This document concerns the CRISPR-associated exonuclease Cas4 from Archaea, shown here in a form that may be one domain of the protein.

Target sequence: MIRDKITAADLMNYAYCPRIVYFTRVINLPQTKSAKQKKGLEKDFSFKKDTNRNKVIKGKSYDSNLIKKYSISLETEEYATKVDCLLINEKLKEAYPLQLKYAKKPLCGFYKTQKLQLLFEAMLIEKVLKYSVPHGYIKYDLSGDLVKIDLNDRQELFEVIEKVKEIIKKEIFPPATKYKKRLVDNCYRRFY

Starting binder sequence: DELKEEFKKAFEKAKKKYNEENLVEAFFELLDEFKEKFKKRYGNDKKKFREFMRFAFELLKKR

Predicted starting complex, target first:
């Protein structure tokens, strides 16, 4: 069991609302997914199966001849993640994580939680698979957008990891997100 | 303990006042308030705070 390891979910939870990390990792509240979340997850799973058959992912700055692998589990002593889609460039010894989203591209371009997931995946790809990871992608199926995300700056990743560790190890009850809707959705629907 | 009972009474009042969405918001406002009350009364007792937080969430769960 990998309960002691920090996961991409921990970082995404921190970015969404730091209190979720306290609820899930310090007081171990059981969680359920909301109906909206469950529906989105099911469609993402179906989309990943379909793109595995199709070798074409629309967008710029993407070489269509890259090797594609799906559902790759990566683990170290401290960290664990699963990479949904990985594009491998053997010539350059590079790999690019790609998130598949059954959603429209947000007006802000992408969510902070999504970039943090890619950054976390990049770190584990480098540690476990020994490829460099200069960027990753988010594919927004409903708007047809492929967004390339620079992953070279790791400072935010390390800052979030340290904050997550502080919450878990020091049992710090952190401030809430100022986005009240996130707090209601997560606390009521996740922990009932 | 007394703080748990204070929280319970405050949450029961909120249950009578608010619909479901507003009740969850009120719950978290109560958590913020009682975090400070807890600190003043018990300081930095991590075990007791975990027990208080689990108590509070059981009330939300069983509402």
């Amino acid at each position: 069991m990998i309960r002691d390891k920090i996961t991409a979910a921990d970082l995404m939870n921190y970015a969404y609302c730091p209190r979720i990390v306290y609820f899930t990792r310090v007081i171990n509240l059981p969680q359920t997914k909301s109906a909206k979340q469950k529906k989105g997850l099911e469609k993402d799973f179906s989309f990943k199966k379909d793109t595995n058959r199709n070798k074409v992912i629309k967008g710029k700055s993407y070489d269509s001849n890259l090797i594609k692998k799906y559902s790759i589990s990566l683990e170290t002593e401290e960290y664990a993640t699963k990479v949904d889609c990985l594009l491998i460039n053997e010539k350059l010894k590079e790999a690019y994580p790609l998130q598949l989203k059954y959603a429209k591209k947000p007006l802000c371009g992408f969510y902070k939680t999504q970039k943090l997931q890619l950054l976390f995946e990049a770190m584990l790809i480098e540690k476990v698979l020994k490829y460099s990871v200069p960027h990753g992608y988010i594919k927004y199926d409903l708007s047809g957008d492929l967004v390339k995300i620079d992953l070279n700056d790791r400072q935010e990743l390390f800052e979030v990891i340290e904050k997550v560790k502080e919450i878990i190890k020091k049992e710090i009850f952190p401030p809430a997100t100022k986005y009240k809707k996130r707090l209601v959705d997560n606390c009521y629907r996740r922990f009932y | 303990d007394e703080l748990k009972e204070e929280f319970k009474k405050a949450f029961e009042k909120a249950k009578k006042k608010y619909n479901e969405e507003n009740l969850v918001e009120a719950f978290f406002e109560l958590l913020d308030e009682f975090k400070e009350k807890f600190k003043k009364r018990y300081g930095n007792d991590k075990k007791k705070f975990r027990e208080f937080m689990r108590f509070a969430f059981e009330l939300l769960k069983k509402r």

Every structure and every binding outcome described here comes from a computer model; none has been measured in a laboratory.

## Variant 1: Glu20Asp + Lys61Ile + Arg63Leu

Glu20Asp + Lys61Ile + Arg63Leu in the binder is expected to lower affinity for the target. In the parent sequence, here the starting design, Glu20 on helix 2 hydrogen-bonds to the target's Tyr188 and rests against it; Asp20 keeps no lasting contact, perhaps because its side chain is shorter. Near the binder's C-terminus, Ile61 gains packing on the target's Phe191, while residue 63 is peripheral before and after. The binder also shifts, and its Asp32 loses a salt bridge with the target's Arg19. The parent sequence stays as it was.

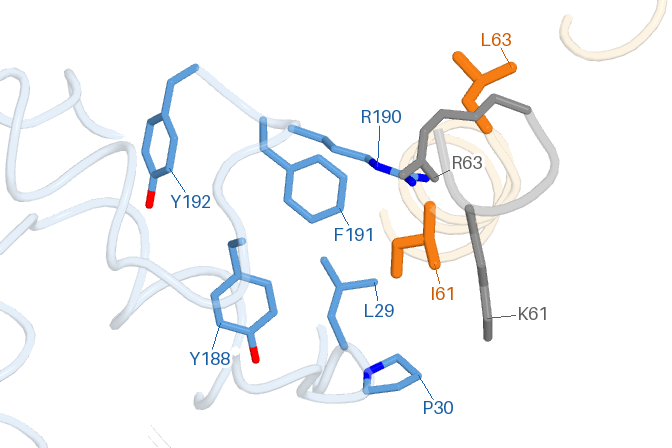
Lys61Ile and Arg63Leu beside the target's Pro30, Tyr188, Arg190 and Phe191, with the old side chains in gray, the new ones in orange and the target's residues in blue. These views use one predicted model apiece and draw its polar contacts as dashes; the discussion ignores those that don't recur across predictions.

## Variant 2: Arg50Met + Lys61Ala

Note: Arg50Met + Lys61Ala is expected to weaken the complex with the target severely. Arg50, on helix 3, forms a salt bridge with the target's Glu171 and packs on its Val26 and Ile27. Lys61 only grazes the target's Pro30. The model finds no reliable placement for this variant, so its new contacts cannot be read. A plausible reason is that Met50 is uncharged and cannot pair with Glu171, though the two changes are not separated. The parent sequence is unchanged.

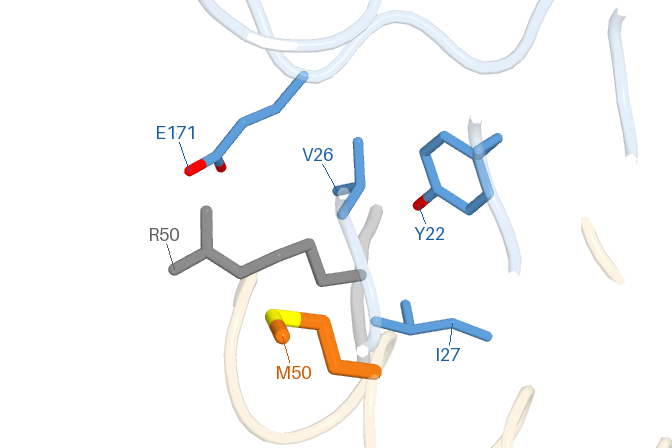
Arg50Met near the target's Val26, Ile27 and Glu171.

## Variant 3: Phe28Asp + Asp32Thr + Lys61Arg

When Phe28Asp + Asp32Thr + Lys61Arg is introduced into the parent sequence, predicted binding to the target improves. On helix 2, Phe28 packs on the target's Phe23, Leu183 and Cys187, while Asp32 holds the salt bridge with its Arg19. In the variant, Asp28 takes over that salt bridge and Thr32 has no stable contact. On helix 3, Arg61 packs on the target's Arg190 and Phe191, and its backbone hydrogen-bonds to Arg190. The binder shifts, and Lys35 loses its contacts with the target's Phe173. The acidic partner for Arg19 has moved rather than vanished, which probably helps, but the gain belongs to the three changes together. All three carry forward.

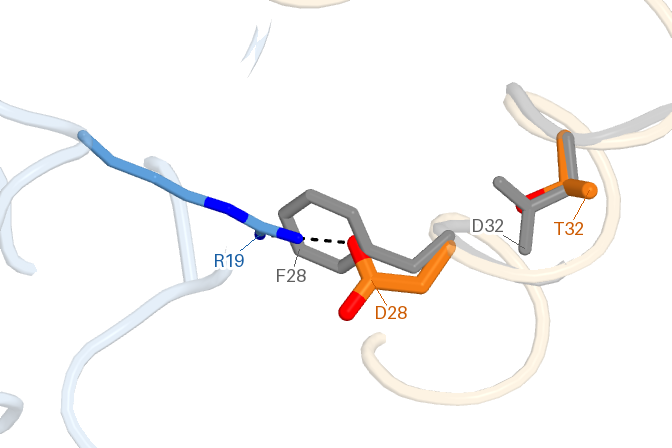
Phe28Asp and Asp32Thr near the target's Arg19, with the old binder laid onto the new pose.

## Variant 4: Phe57Trp + Leu60Glu + Arg61Ile

The Phe57Trp + Leu60Glu + Arg61Ile variant's affinity probably sinks below that of the parent sequence. On helix 3, Phe57 packs on the target's Phe23, Leu29, Phe173 and Phe191; Trp57 keeps all but Phe191. Leu60 also packs on Phe191, whereas Glu60 makes no steady contact. Ile61 reaches the target's Leu29 but gives up Arg190 and Phe191. Phe191 thus loses three binder partners at once, and a charged Glu60 is a poor match for that nonpolar ring. The parent sequence stands.

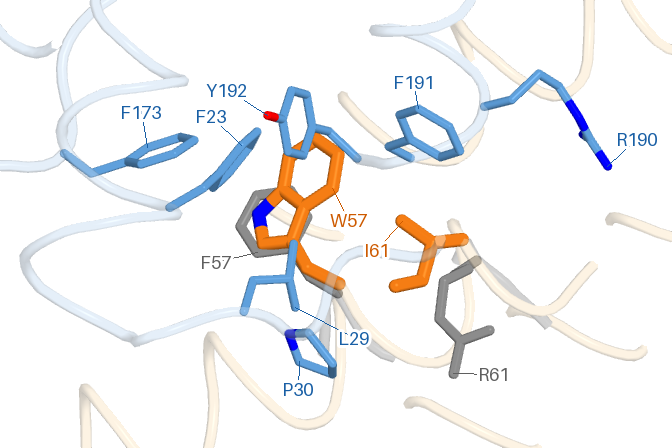
Phe57Trp and Arg61Ile among the target's Phe23, Leu29, Phe173, Arg190 and Phe191.

## Variant 5: Lys46Met + Arg63Asp

Lys46Met + Arg63Asp in the binder is expected to lower affinity for the target. Lys46, at the start of the helix 3 contact region, hydrogen-bonds to the backbone of the target's Lys169 and packs on its Glu171; Met46 keeps only the packing. At the C-terminal end, Arg63 hydrogen-bonds to the backbone of the target's Arg190, and Asp63 makes no lasting contact. Each change therefore costs a hydrogen bond, a likely part of the decline. Arg61 picks up contacts with the target's Leu29 and Pro30, but these do not compensate. Neither change is kept.

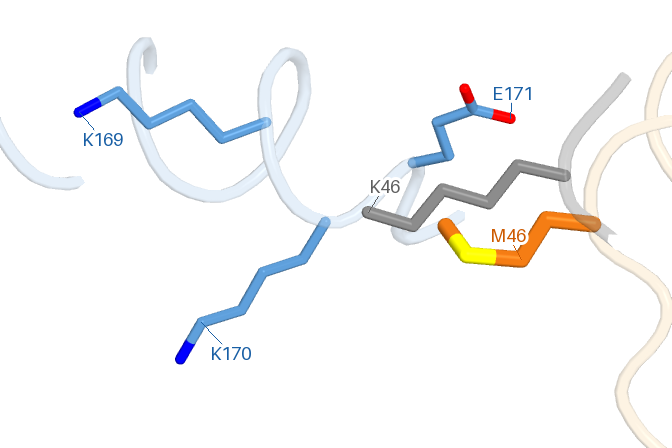
Lys46Met near the target's Lys169, Lys170 and Glu171.

## Variant 6: Val24Ile + Asp28Ser + Met53Val

Note: Val24Ile + Asp28Ser + Met53Val is expected to weaken the complex with the target by a large margin. In the parent sequence, Val24 packs on the target's Tyr192, Asp28 forms the salt bridge with its Arg19, and Met53 sits against its Tyr22, Ile27 and Phe173. No dependable arrangement emerges for the variant. Ser28 has no charge to offer Arg19, which may contribute, but the other two changes could matter as much. The parent sequence remains.

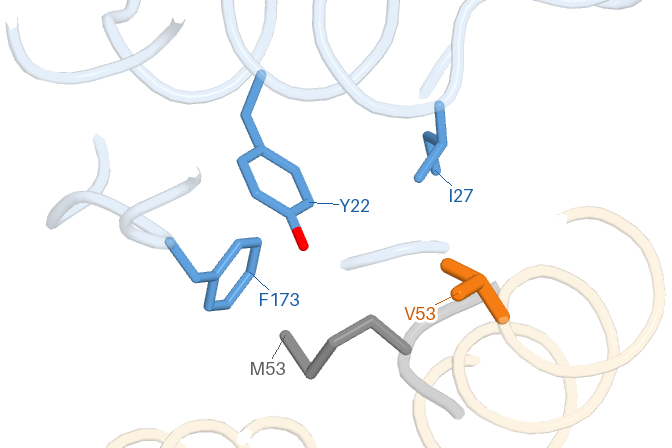
Met53Val near the target's Tyr22, Ile27 and Phe173.

## Variant 7: Phe57Leu + Leu60Ile

When Phe57Leu + Leu60Ile is introduced into the parent sequence, predicted binding to the target declines. Leu57 still packs on the target's Phe23 and Phe191 but no longer on its Leu29 or Phe173. Ile60 keeps the contact with Phe191, and the binder's Met53 loses its contact with the target's Ile27. Leucine is smaller than phenylalanine and has no aromatic ring, so it probably fills this nonpolar site less well. Both changes are dropped.

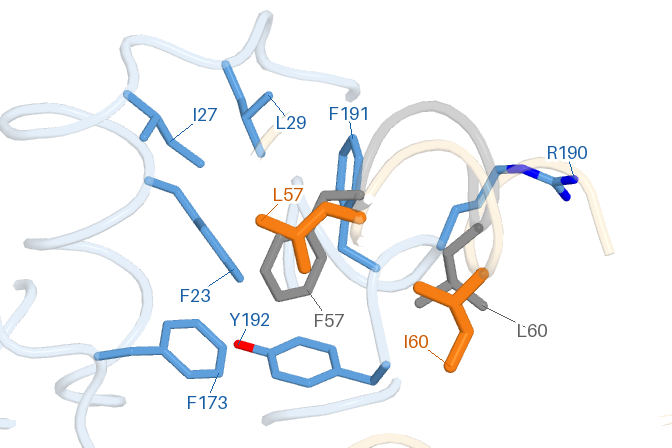
Phe57Leu and Leu60Ile near the target's Phe23, Leu29, Phe173 and Phe191.

## Variant 8: Arg50Gln + Phe57Met

The Arg50Gln + Phe57Met variant's affinity probably sinks far below that of the parent sequence. Two helix 3 positions change together: Arg50, with its salt bridge to the target's Glu171, and Phe57, with its four nonpolar neighbors. The model gives no trustworthy placement. Gln50 is polar but uncharged, so it cannot replace the salt bridge; how much of the loss comes from Met57 is unknown. The parent sequence is retained.

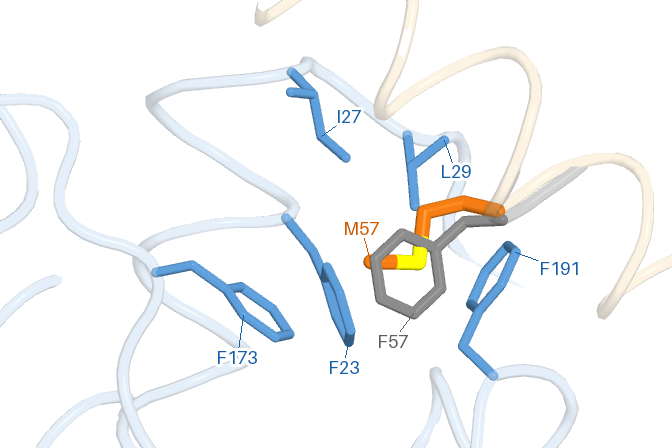
Phe57Met near the target's Phe23, Leu29, Phe173 and Phe191, with the variant laid onto the earlier design's pose.

## Variant 9: Arg50Leu + Phe57Tyr

Arg50Leu + Phe57Tyr in the binder is expected to lower affinity for the target greatly. The same two positions change, and again no binding arrangement can be trusted. Leu50 could offer nonpolar surface to the target's Val26 and Ile27 but no charge to its Glu171. Tyr57 keeps an aromatic ring yet adds a polar hydroxyl in largely nonpolar surroundings. Either could contribute, and the variant cannot say which dominates. The parent sequence carries on.

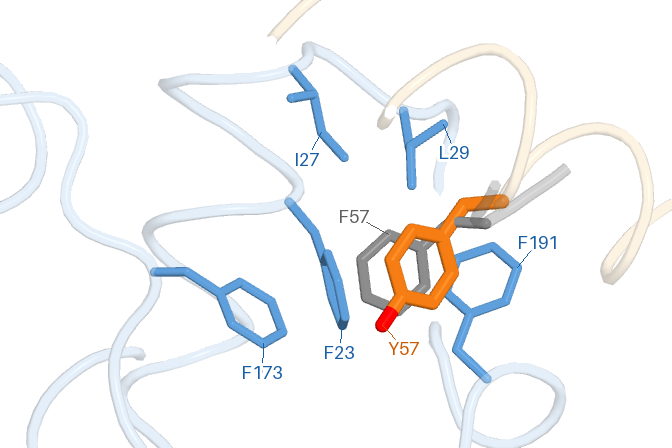
Phe57Tyr near the target's Phe23, Ile27, Leu29, Phe173 and Phe191.

## Variant 10: Lys46Met + Phe57Trp

Note: Lys46Met + Phe57Trp is expected to weaken the complex with the target strongly. Met46 still packs on the target's Glu171 but loses the hydrogen bond to the backbone of its Lys169. Trp57 keeps every contact Phe57 had and adds the target's Ile27. One lost hydrogen bond seems too little to account for so large a drop, and the contacts offer no fuller explanation. The parent sequence is kept.

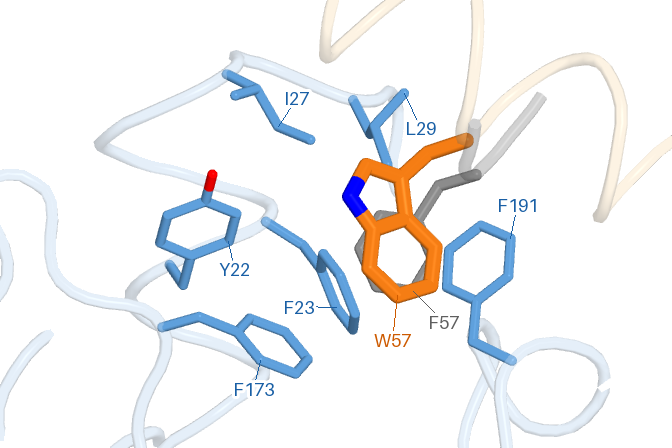
Phe57Trp surrounded by the target's Phe23, Ile27, Leu29, Phe173 and Phe191.

## Variant 11: Val24Ala + Arg54Val

When Val24Ala + Arg54Val is introduced into the parent sequence, predicted binding to the target improves. Val24 packs on the target's Tyr192; Ala24 packs on its Tyr188 instead. Arg54 hydrogen-bonds to the backbone of the target's Ile27 and packs on Ile27 and Leu29, while Val54 has only a marginal contact with Ile27. The binder shifts: Phe27 now packs on the target's Tyr188, and Asp28 gains hydrogen bonds to Tyr188 and, through its own backbone, to Arg19. Some contacts of Phe57, Leu60 and Arg61 disappear. The smaller side chains may permit this resettling, with the new helix 2 contacts outweighing the losses. Both changes carry forward.

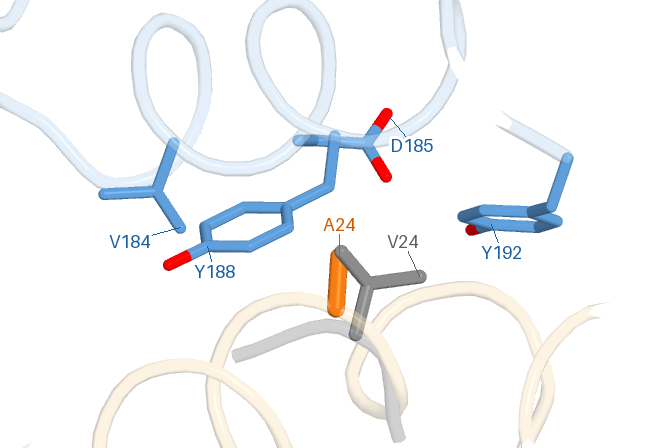
Val24Ala near the target's Tyr188 and Tyr192, with the old binder laid onto the new pose.

## Variant 12: Ala24Lys + Asp28Glu

The Ala24Lys + Asp28Glu variant's affinity probably sinks below that of the parent sequence. Lys24 forms a salt bridge with the target's Asp185 and packs on its Tyr192. Glu28 retains the salt bridge with the target's Arg19 and the hydrogen bond to its Tyr188, but loses the backbone hydrogen bond to Arg19. Elsewhere, Phe27 and Leu31 lose their packing on Tyr188. A new charge pair apparently does not repay those losses, which may reflect the larger side chains at both positions. The parent sequence stays.

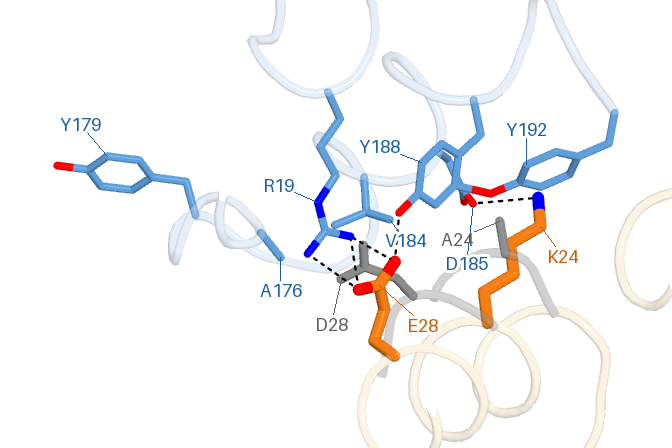
Asp28Glu and Ala24Lys near the target's Arg19, Asp185, Tyr188 and Tyr192.

## Variant 13: Asn22Val + Phe27Ser

Asn22Val + Phe27Ser in the binder is expected to lower affinity for the target drastically. Both residues lie on helix 2: Asn22 hydrogen-bonds to the target's Lys181, and Phe27 packs on its Tyr188. The modelled complex is too uncertain to show what replaces them. Val22 cannot make a side-chain hydrogen bond, and Ser27 is small and polar where an aromatic ring had been, so both changes plausibly hurt. Neither is adopted.

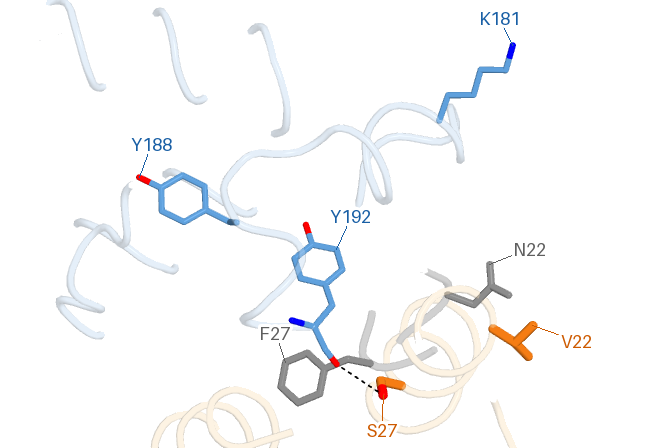
Phe27Ser and Asn22Val near the target's Lys181 and Tyr188.

## Variant 14: Lys35Met + Arg63Ile

Note: Lys35Met + Arg63Ile is expected to leave the complex with the target about unchanged. Lys35, on helix 2, packs on the target's Phe173 and hydrogen-bonds to its backbone; Met35 keeps the packing alone. Arg63 packs on the target's Tyr192, a contact Ile63 does not hold. Meanwhile Lys46 switches its hydrogen bond from the backbone of the target's Lys170 to that of Glu171. Nonpolar Met35 suits the Phe173 ring, which may offset the lost hydrogen bond. With no clear gain, the parent sequence is left alone.

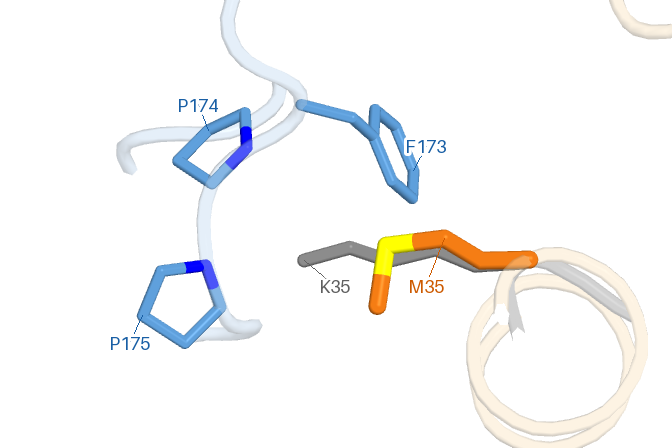
Lys35Met near the target's Phe173, Pro174 and Pro175.

## Variant 15: Glu21Lys + Leu31Ala + Arg63Asn

When Glu21Lys + Leu31Ala + Arg63Asn is introduced into the parent sequence, predicted binding to the target declines sharply. Leu31, on helix 2, packs on the target's Phe23, Phe173 and Tyr188; Ala31 touches only its Phe191, in a shifted arrangement. Glu21 has just a marginal contact with the target's Asp185, and Lys21 has none that lasts. Asn63 loses the packing on Tyr192. The much smaller nonpolar surface of Ala31 is a likely contributor, though three changes arrive together. None is kept.

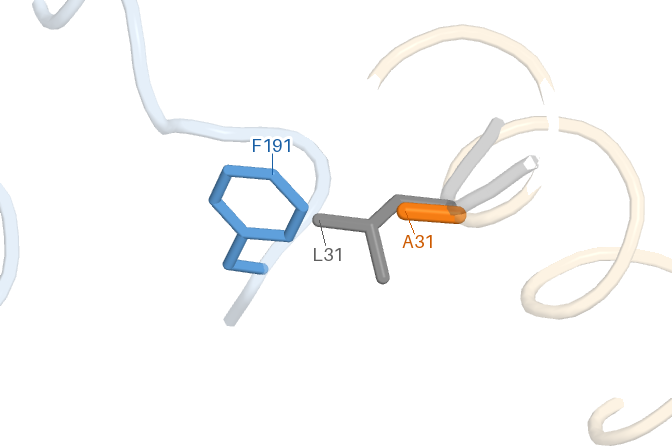
Leu31Ala near the target's Phe191, with the old binder laid onto the new pose.

## Variant 16: Glu25Ile + Lys35His

The Glu25Ile + Lys35His variant's affinity probably rises above that of the parent sequence. Glu25, on helix 2, lies at the margin of the target's Lys181 and Val184; Ile25 packs firmly on Val184 and Lys180. His35 keeps the packing on the target's Phe173 but not the hydrogen bond to its backbone. Glu21 also gains packing on Val184, and Phe57 on the target's Ile27. Ile25 probably helps by offering nonpolar surface to Val184, though His35 arrives with it. Both changes carry forward.

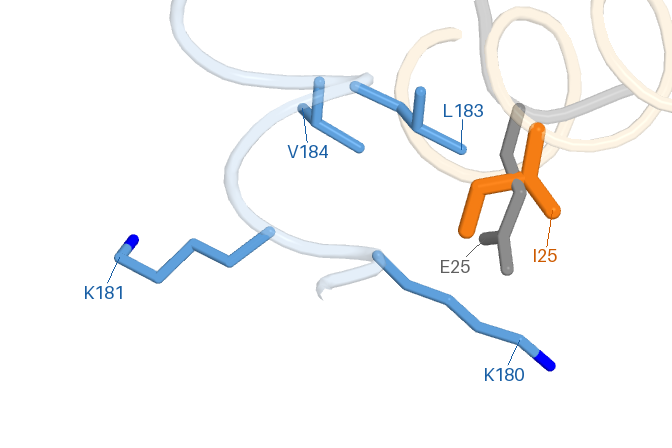
Glu25Ile near the target's Lys180, Lys181 and Val184.

## The best design

The last variant is the best overall, and its predicted binding is far better than that of the starting design. It combines Val24Ala, Glu25Ile, Phe28Asp, Asp32Thr, Lys35His, Arg54Val and Lys61Arg.

Final binder sequence: DELKEEFKKAFEKAKKKYNEENLAIAFDELLTEFHEKFKKRYGNDKKKFREFMVFAFELLRKR

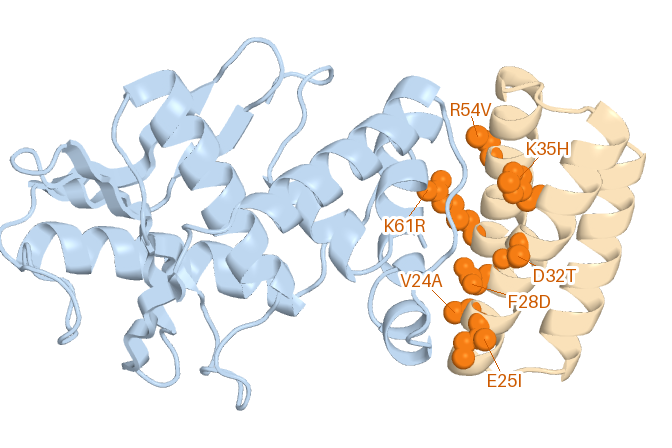
The whole final complex, with the target in pale blue, the binder in pale orange and the side chains that differ from the start as orange spheres.

## What this target wants from a binder

The predictions favor two binder helices that combine nonpolar packing with a few well-placed charges. On helix 3, position 57 favors phenylalanine among the target's Phe23, Ile27, Leu29 and Phe191: tryptophan, leucine, methionine and tyrosine all appear in weaker variants, though always beside another change. Position 50 favors arginine, facing the target's Glu171; every variant with an uncharged residue there is predicted to be far worse, again never in isolation. Met53 and Phe49 add nonpolar contacts, and Lys46 a hydrogen bond to the target's backbone.

On helix 2, position 28 favors aspartate, which pairs with the target's Arg19. Glutamate keeps that pair yet belongs to a weaker variant, and serine to a much weaker one. Nonpolar Phe27 and Leu31 serve the target's Tyr188, and Ile25 its Val184. Alanine at position 24 looks better than a larger residue, but was never tested alone.

Position 35 seems more forgiving, provided its side chain still packs on the target's Phe173. Position 63 may also tolerate change. The patterns to avoid are losing the charge opposite Glu171 or Arg19, shrinking the nonpolar side chains around Tyr188, and placing a charge against Phe191.